The site on this bacterial short-chain dehydrogenase posed a mixed chemical problem: an antibody Fv had to cover a helix bearing both charged and nonpolar side chains while meeting the polar backbone of glycine-rich loops nearby. All structures and binding effects described here were computed, not measured.

Target sequence: MPRKLEGKVAIVTGGNSGIGEVTVHLFAQEGASLAIMARREEQGKIVQAAVQAKGGTAEIIRCGVSKSDDIRDAVDKTVALFGGVDVLFNNAGGGGPQQFPNESLQ

Starting design: VH: QVQLVQSGAEVKKPGASVKVSCETSGYDITGYSISWVRQAPGHGLEWMGWIFGRLGTTNYAQKLQGRVTMTTDTSTSTAYMELRSLRSDDTAVYYCARWNLNQNNRGYWGQGTLVTVSS VL: DIQMTQSPSSVSASVGDRVTITCRASQGIFNLLAWFQHKPGKAPKLLIYAASNLQSGVPSRFSGSGSGTDFTLTISSLQPEDFATYYCQQMASIKLTFGQGTRLEIK

Co-folded model of the target and the binder:
């Protein structure tokens, strides 16, 4: 049986926080490629390495955080890098940025 | 299986436009971006831009901004690249491509289209 | 825009030689760099993605290393089919710029 997110691409903001980190691992387990948004290279490396150690795909994308223009920029960078975007999990902003419909894993 | 098949060679005069097509099969054209890359004789590969159909977004190389338009037609599963105000240095082989770091999408290229711009 | 500078512009080498090609980015791009092989009359072929990962079906004599701004493609023992032009491409920005290319020729 194919994994639920096989061939899909997910953007995660705040992936080094508790909920964000769990979400990254769940998405990777279900076959997604992960775009982890970070301001600097060192941010997100722990989560990236953990995903990669389990055979998953995750890459760090340099971007700002918390503004709608930053989210648009992250989407465009993810499209450039992974050829598309299917899911946006915005864990970094409390009620500010735009949201795409998120795919449920339930 | 994924295939990208491009339109045939074209000969154009300076100042004209050219529209190269890239017919896709084996996948949903809106689900993945398509990039266009060209190579002029004696020169290296030049990225021209990409289009992502699901969001209707495009991004073009800065030097081509204003002269290039990329579109998709979902009913025919075809991507298009139009280059306007042609100059002799636009003579090149033009490729459409679907390549990226997604584990399932690493290297689908069209066969190339030669566009010759001469008086 | 992120500029990619390759060195050398060309290299002459013999079958069996070890060849190293470098690529430098004008700003940090993490590991978001790909290497391509391009032969006349054919579409470019992906060799290495994410700086160091070998694409499926590519011979193990090809390897990539580096992060940040400085990247290297190495061919450990040249074969006749390896004579081609090699390009790096950064994938860290929205605009996916190529290096200018390195032509690998038979000595």
């Amino acid at each position: 049986m194919p994994r639920k997110l096989e061939g899909k691409v997910a953007i995660v903001t705040g992936g080094n926080s508790g909920i964000g980190e769990v979400t990254v691992h769940l998405f990777a387990q279900e076959g997604a490629s992960l775009a982890i948004m970070a301001r600097r290279e060192e941010q997100g490396k722990i989560v990236q390495a953990a995903v990669q150690a389990k055979g998953g795909t995750a890459e760090i994308i340099r971007c700002g955080v918390s503004k709608s223009d930053d989210i648009r920029d992250a989407v465009d960078k993810t499209v450039a890098l992974f050829g598309g975007v299917d899911v946006l999990f915005n864990n970094a902003g409390g009620g500010g940025p735009q949201q795409f419909p998120n795919e449920s894993l339930q | 299986q994924v295939q990208l098949v491009q339109s045939g060679a074209e000969v154009k005069k300076p100042g004209a436009s050219v529209k190269v097509s890239c017919e896709t099969s084996g996948y949903d054209i809106t689900g993945y971006s398509i990039s266009w890359v060209r190579q002029a004789p004696g020169h290296g590969l030049e990225w021209m831009g990409w289009i992502f159909g699901r969001l209707g977004t495009t991004n073009y190389a800065q030097k081509l901004q204003g002269r290039v338009t990329m579109t998709t037609d979902t009913s025919t599963s075809t991507a298009y690249m139009e280059l306007r105000s042609l100059r002799s240095d636009d003579t090149a082989v033009y490729y459409c491509a679907r390549w990226n770091l997604n584990q399932n999408n690493r290297g689908y290229w069209g066969q190339g289209t030669l566009v010759t711009v001469s008086s | 825009d992120i500029q990619m500078t390759q060195s050398p512009s060309s290299v002459s080498a013999s079958v069996g030689d070890r060849v190293t090609i470098t690529c430098r980015a004008s700003q940090g791009i993490f590991n978001l760099l790909a290497w391509f092989q391009h032969k006349p009359g054919k579409a470019p072929k992906l060799l290495i993605y994410a700086a160091s990962n070998l694409q499926s079906g590519v011979p193990s004599r090809f390897s990539g290393s580096g992060s940040g701004t400085d990247f290297t493609l190495t061919i450990s023992s040249l074969q006749p089919e390896d004579f081609a032009t090699y390009y790096c491409q950064q994938m860290a920005s929205i605009k996916l710029t190529f290096g200018q290319g390195t032509r690998l020729e038979i000595k």

Numbering is sequential along each chain. Binder residues are marked HC (heavy chain) or LC (light chain), and unmarked residues belong to the target.

## Trial 1: HC T57R

HC Thr57, in CDR-H2, only grazed Asp76 on the helix. After its replacement, the model showed a large loss in affinity relative to the starting design. The variant could not be placed reliably, so no contacts explained the loss.

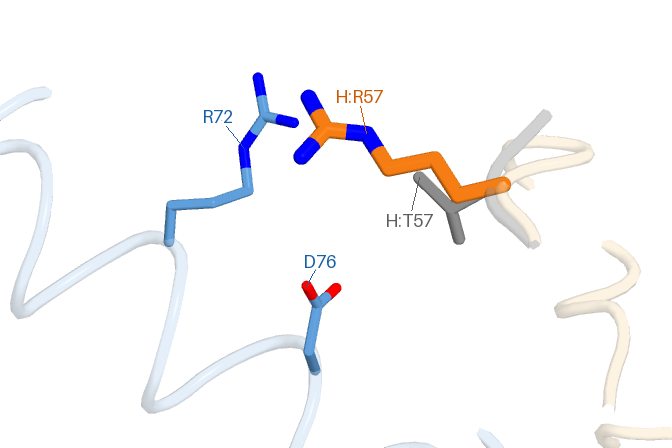
HC T57R overlaid on the earlier pose near Arg72 and Asp76, with the old side chain gray, the new one orange and target residues blue. Throughout, dashed lines are the polar contacts of just the one model drawn; the discussion ignores those that don't recur across predictions.

## Trial 2: HC N104A + LC L32F

HC Asn104 brushed Glu6 and Gly7, while LC Leu32 lay against Glu59 and Leu81. The variant was predicted to bind about as well as the starting design, which was retained. Alanine made no lasting contact, and HC Gln103 lost a hydrogen bond to the Gly31 backbone. Phenylalanine kept leucine's partners, apparently adding little.

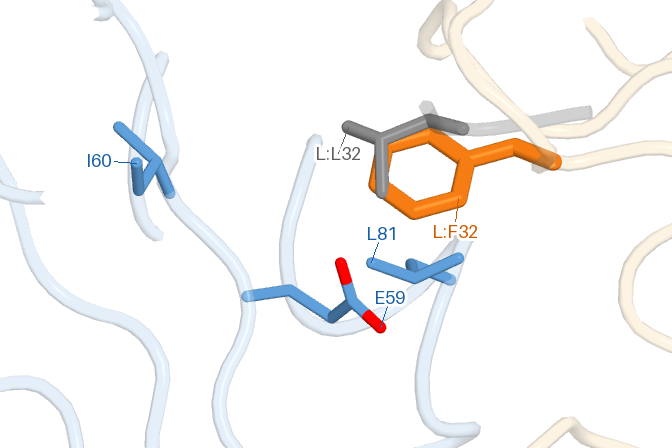
LC L32F with Glu59, Ile60 and Leu81.

## Trial 3: HC Y32H + HC W50Y + LC A92Y

HC Trp50 covered Asp76, Val79 and Ala80, whereas HC Tyr32 only skimmed Gly7 and Gly83, and LC Ala92 grazed Lys77. With these replacements, computed affinity decreased sharply. No dependable pose emerged. Shrinking the ring against the helix was a plausible cause, but was not tested alone.

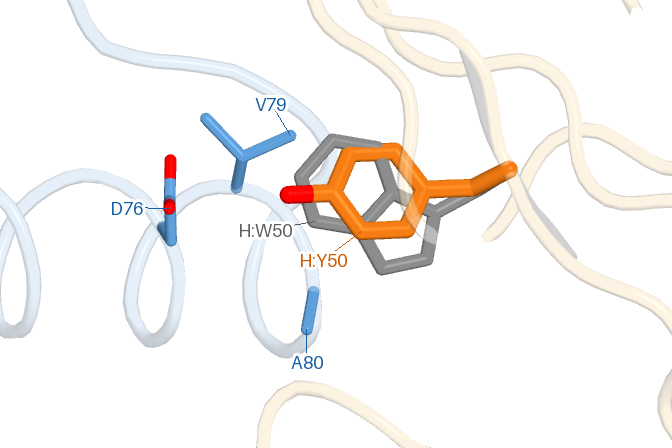
HC W50Y overlaid on the earlier pose beside Asp76, Val79 and Ala80.

## Trial 4: LC F30S

LC Phe30, in CDR-L1, rested against Arg40, Glu41, Ile60, Ile61 and Arg62. After the replacement, the model showed a gain in affinity, making this the best design so far. Serine held no persistent contact, so the contacts did not explain the gain. The ring may have fitted poorly among so many charged groups.

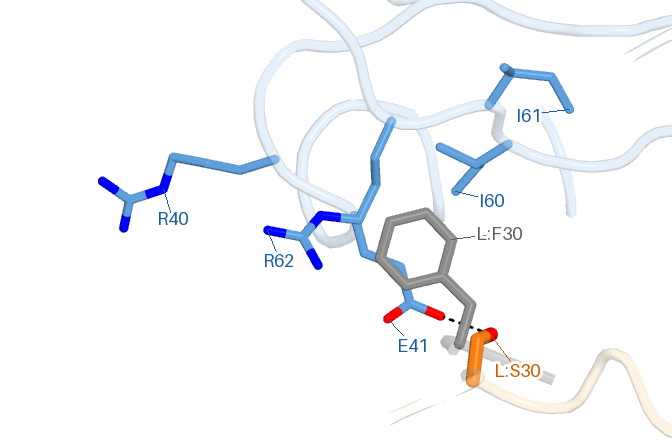
LC F30S with Arg40, Glu41, Ile60, Ile61 and Arg62.

## Trial 5: HC Y32R + LC I94V

HC Tyr32 lay at the fringe of Gly7 and Gly83, and LC Ile94 pressed against Asp76 and Lys77. According to the prediction, the variant bound better than the best design so far, and both replacements were kept. Arginine hydrogen-bonded to the Gly7 backbone, packed against Gly83 and formed a salt bridge with Asp86, while valine retained isoleucine's partners. HC Arg54 gained a salt bridge to Glu103, and HC Asn102 lost its bond to Gly7. The new arginine's polar contacts offered the likelier explanation, although the pair was not separated.

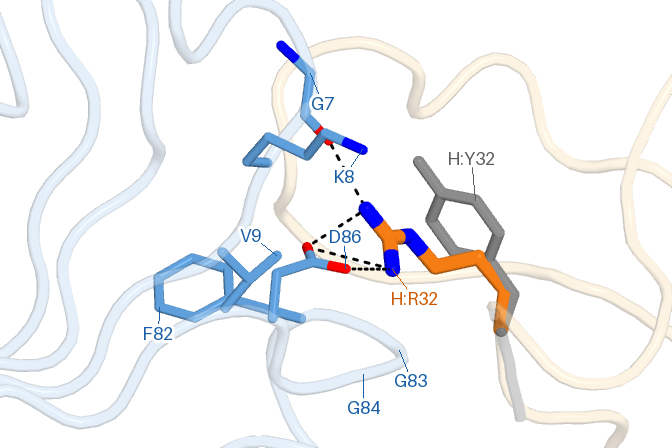
HC Y32R with Gly7, Gly83 and Asp86.

## Trial 6: HC F52Y + HC T57R + LC M91L

HC Phe52 sat against Val79 and Gly84, HC Thr57 grazed Asp76, and LC Met91 contacted Leu81. Computed affinity increased, and all three replacements were carried forward. Tyrosine preserved the packing and added a hydrogen bond to the Val85 backbone. Arginine paired with Asp76, though it also lay against the like-charged Arg72, and leucine only brushed Ala80 and Leu81. HC Asn102 regained its Gly7 bond as HC Arg54 lost Glu103. Since HC T57R alone had fared badly, its effect probably depended on the surrounding replacements.

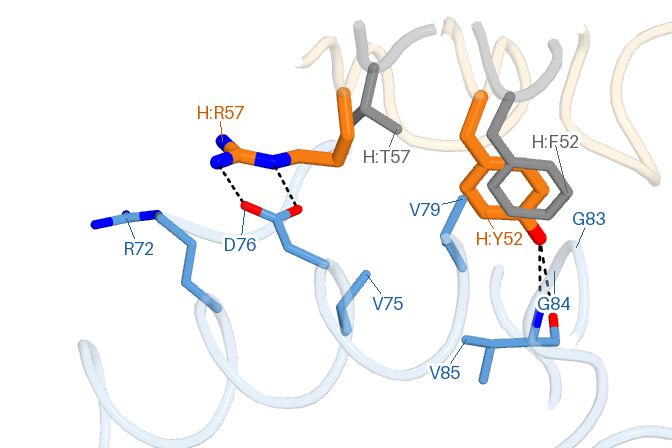
HC F52Y + HC T57R with Arg72, Asp76, Val79, Gly84 and Val85.

## Trial 7: HC R32L + HC R54F + LC L96V

HC Arg32 engaged Gly7, Gly83 and Asp86. HC Arg54 by now only skimmed Val85 and Asp86, as LC Leu96 did Ala80. The model showed a large loss in affinity relative to the best design so far. Leucine kept only the Gly83 packing, and the other new residues made no stable contact. Removing two positive charges near Asp86 was a likely cause.

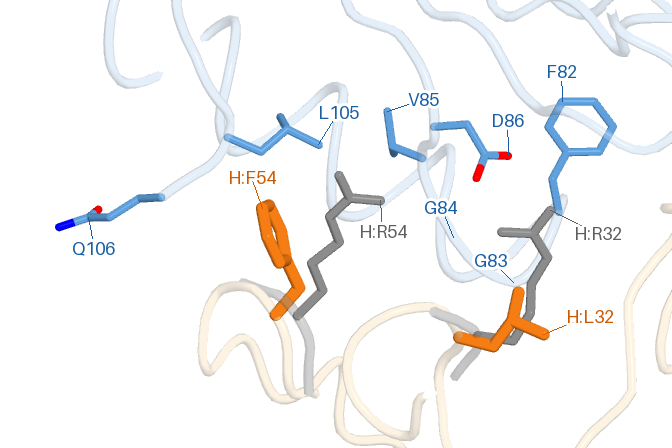
HC R32L + HC R54F with Gly83, Val85 and Asp86.

## Trial 8: HC R32S + LC L32W

HC Arg32 linked Gly7 and Asp86, while LC Leu32 covered Glu59 and Leu81. The variant was predicted to bind worse than the best design so far. Tryptophan kept its predecessor's packing and hydrogen-bonded to Glu59, but serine merely grazed Gly83. The added bond seemingly could not offset the lost arginine contacts.

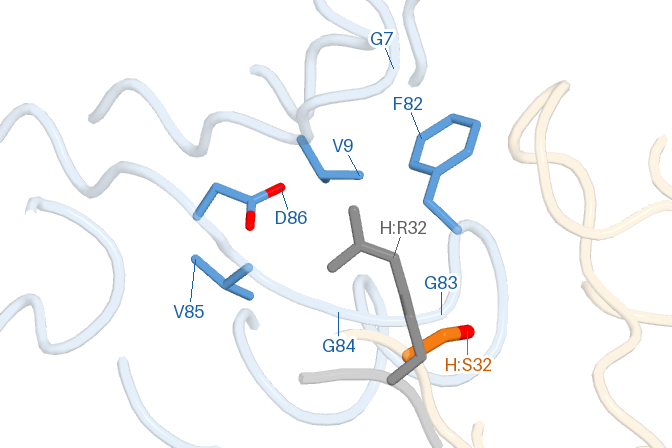
HC R32S with Gly7, Gly83 and Asp86.

## Trial 9: HC Y52K

HC Tyr52 lay over Val79 and Gly84 and bonded to the Val85 backbone. As a result of this replacement, computed affinity fell steeply. Lysine formed a salt bridge with Asp76 and touched Val79 and Gln106, but the pose shifted. Despite new contacts elsewhere, HC Arg32 and HC Ser33 lost their packing against Gly83, HC Trp50 left Asp76, and HC Arg32 approached the like-charged Lys8. The flat ring had probably helped hold the binder in register.

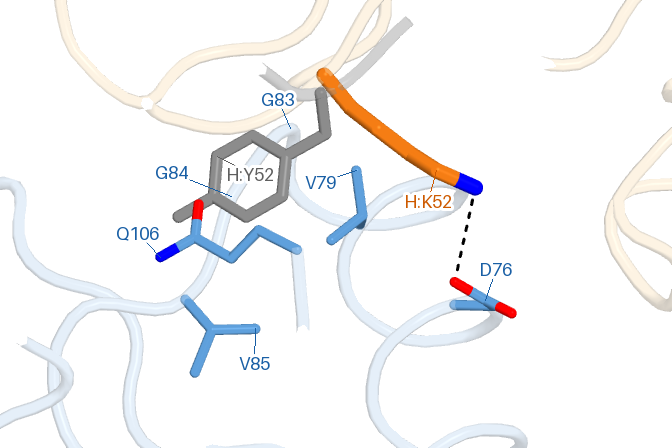
HC Y52K with Asp76, Val79, Gly84, Val85 and Gln106.

## Trial 10: HC Q103E + LC V94S

HC Gln103 hydrogen-bonded to Thr57, and LC Val94 leaned on Asp76 and Lys77. After these replacements, the model showed a loss in affinity. Glutamate made no lasting contact, serine reached only Asp76, and HC Trp50 lost Ala80. Either the missing hydrogen-bond donor or the reduced packing could have been responsible.

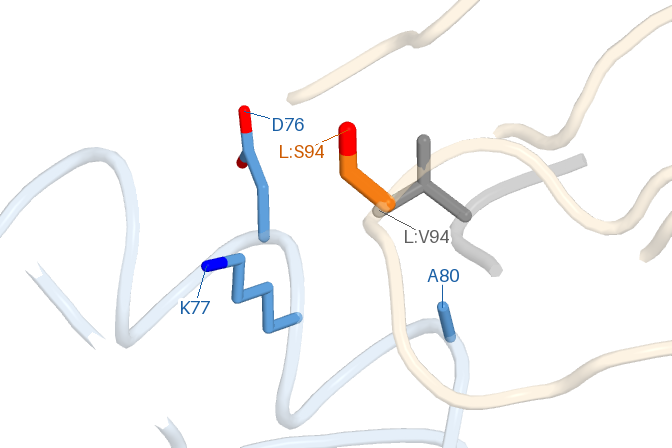
LC V94S with Asp76, Lys77 and Ala80.

## Trial 11: HC G31A + HC S33W

HC Gly31 skimmed Gly83 and Gly84, while HC Ser33 met Gly83 through packing and a backbone-to-backbone hydrogen bond. According to the prediction, the variant bound worse than the best design so far. Both positions kept their contacts, but HC Trp50 lost Ala80, HC Asn100 lost Gly83 and HC Asn102 lost its Gly7 bond. The bulky indole may have displaced its neighbours.

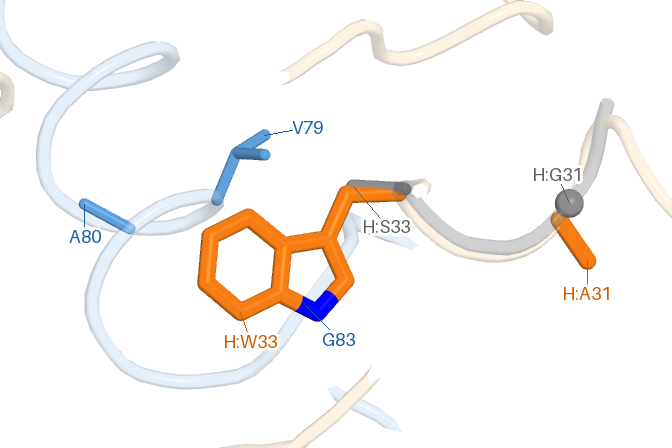
HC G31A + HC S33W with Val79, Ala80 and Gly83.

## Trial 12: HC R32K + HC L55G

HC Arg32 contacted Gly7, Gly83 and Asp86, and HC Leu55 rested on Val75. With these replacements, computed affinity decreased. Lysine kept only the salt bridge, and glycine had no stable partner. Charge alone may not substitute for arginine's broad guanidinium group, though the lost leucine could equally have mattered.

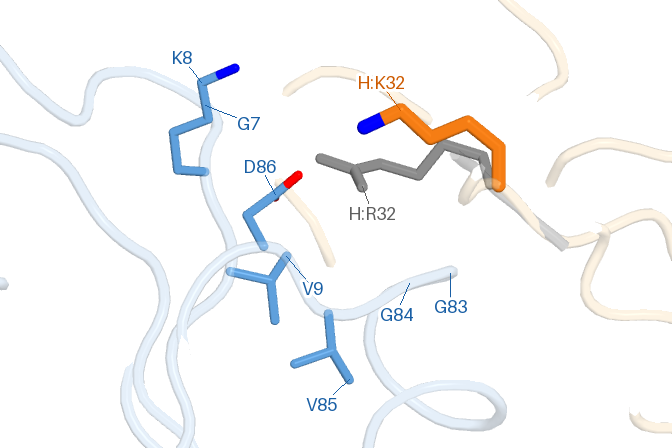
HC R32K with Gly7, Gly83 and Asp86.

## Trial 13: HC L55Y + HC N102R + LC L96F

HC Leu55 touched Val75, HC Asn102 bonded to the Gly7 backbone and lay against Phe82, and LC Leu96 brushed Ala80. The model showed a loss in affinity. Tyrosine reached Leu105 and bonded to the backbone of the target's Asn102, phenylalanine packed against Ala80, and arginine found no steady partner. HC Leu101 lost its backbone bond to Leu81, HC Ser33 its Gly83 packing and HC Trp50 its Ala80 contact, suggesting that the larger residues together unsettled the central interface.

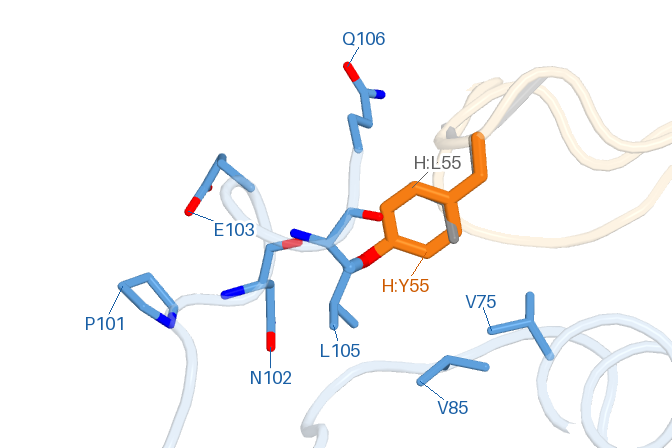
HC L55Y with the target's Val75, Asn102 and Leu105.

## Trial 14: HC G31Q

HC Gly31, in CDR-H1, lay at the edge of Gly83 and Gly84. The variant was predicted to bind much like the best design so far and was not adopted. Glutamine made the same faint contacts, its side chain probably pointing toward solvent.

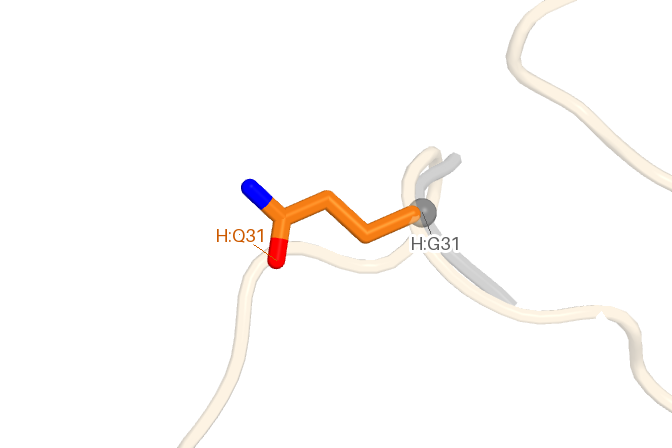
HC G31Q, with no target residue near enough to be drawn.

## Trial 15: HC N104E + LC L32F

HC Asn104 now hydrogen-bonded to Glu6, and LC Leu32 covered Glu59 and Leu81. As a result of the replacements, computed affinity decreased. Phenylalanine again kept leucine's partners, whereas glutamate lost the bond and lay against Gly7. Placing a carboxylate near Glu6 was the likelier fault.

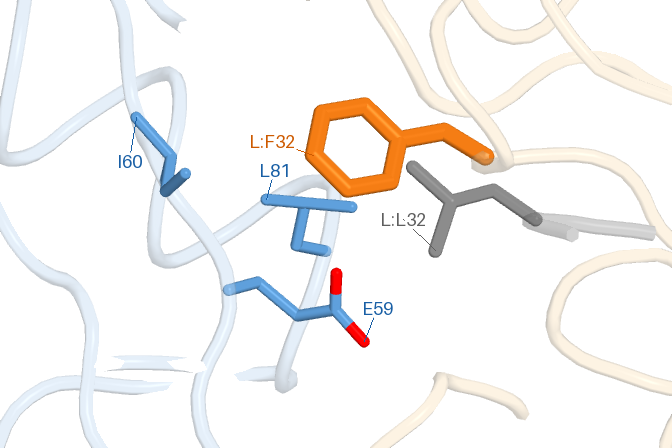
LC L32F beside Glu59, Ile60 and Leu81.

## Trial 16: HC W50K + HC R57N + LC L32R

HC Trp50 spanned Asp76, Val79 and Ala80, HC Arg57 paired with Asp76, and LC Leu32 touched Glu59 and Leu81. The model showed a large loss in affinity. Lysine contacted only Ala80, asparagine reduced the salt bridge to a hydrogen bond, and HC Ser33 lost its Gly83 packing. LC Arg32 kept Leu81, paired with Glu59 and bonded to the Ile60 backbone, but this apparently could not compensate for poorer coverage of the helix.

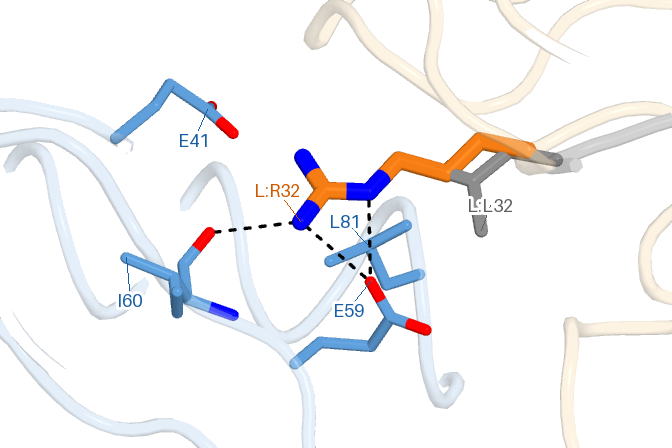
LC L32R with Glu59, Ile60 and Leu81.

## Trial 17: HC N100Q + LC V94Q

HC Asn100 nestled against Phe82 and Gly83, and LC Val94 against Asp76 and Lys77. According to the prediction, the variant bound worse than the best design so far. LC Gln94 kept its packing and added a hydrogen bond to Asp73, but HC Gln100 lost Gly83 and HC Asn102 lost its Gly7 bond. The longer amide may have disturbed CDR-H3.

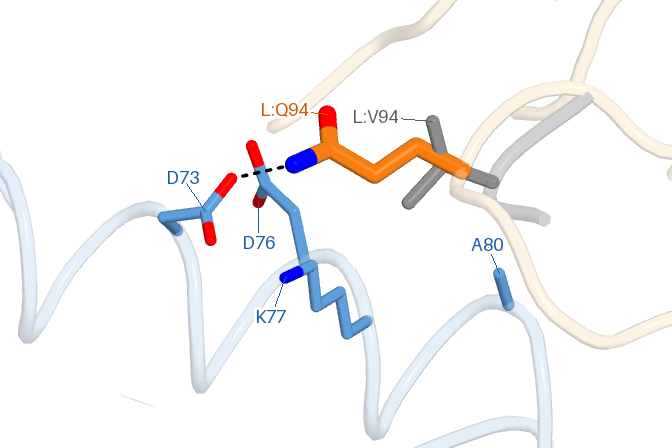
LC V94Q with Asp73, Asp76 and Lys77.

## The final design

The best design overall came from trial 6 and carried HC Y32R + HC F52Y + HC T57R + LC F30S + LC M91L + LC I94V. It was predicted to bind far better than the start, with a confidently modelled interface.

Final sequence: VH: QVQLVQSGAEVKKPGASVKVSCETSGYDITGRSISWVRQAPGHGLEWMGWIYGRLGRTNYAQKLQGRVTMTTDTSTSTAYMELRSLRSDDTAVYYCARWNLNQNNRGYWGQGTLVTVSS VL: DIQMTQSPSSVSASVGDRVTITCRASQGISNLLAWFQHKPGKAPKLLIYAASNLQSGVPSRFSGSGSGTDFTLTISSLQPEDFATYYCQQLASVKLTFGQGTRLEIK

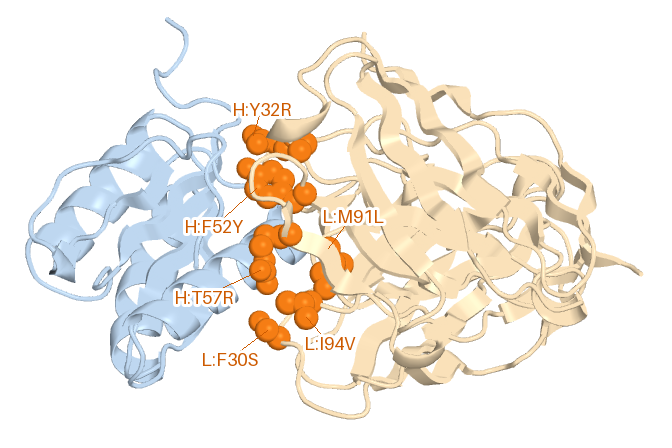
The final complex, with the target pale blue, the binder pale orange and side chains differing from the start as orange spheres.

The predictions favored a binder that covered the target from Val75 to Asp86 and hydrogen-bonded to its exposed backbone. Aromatic rings suited HC Trp50 and HC Tyr52 over Val79, and HC Arg32 suited the space between Gly7 and Asp86. HC Arg57 paired with Asp76, though it was tolerated only alongside other replacements. Compact polar residues fitted at HC 33, 100 and 102, with neutral amides at HC 103 and 104. Aliphatic side chains served at HC 55, HC 101, LC 32 and LC 94, and serine was preferred to phenylalanine at LC 30.

Although most replacements were tested only in combination, the predictions argued against removing the aromatic rings or HC Arg32, adding bulk beside Gly83, placing acids in CDR-H3, or trading central packing for new polar contacts.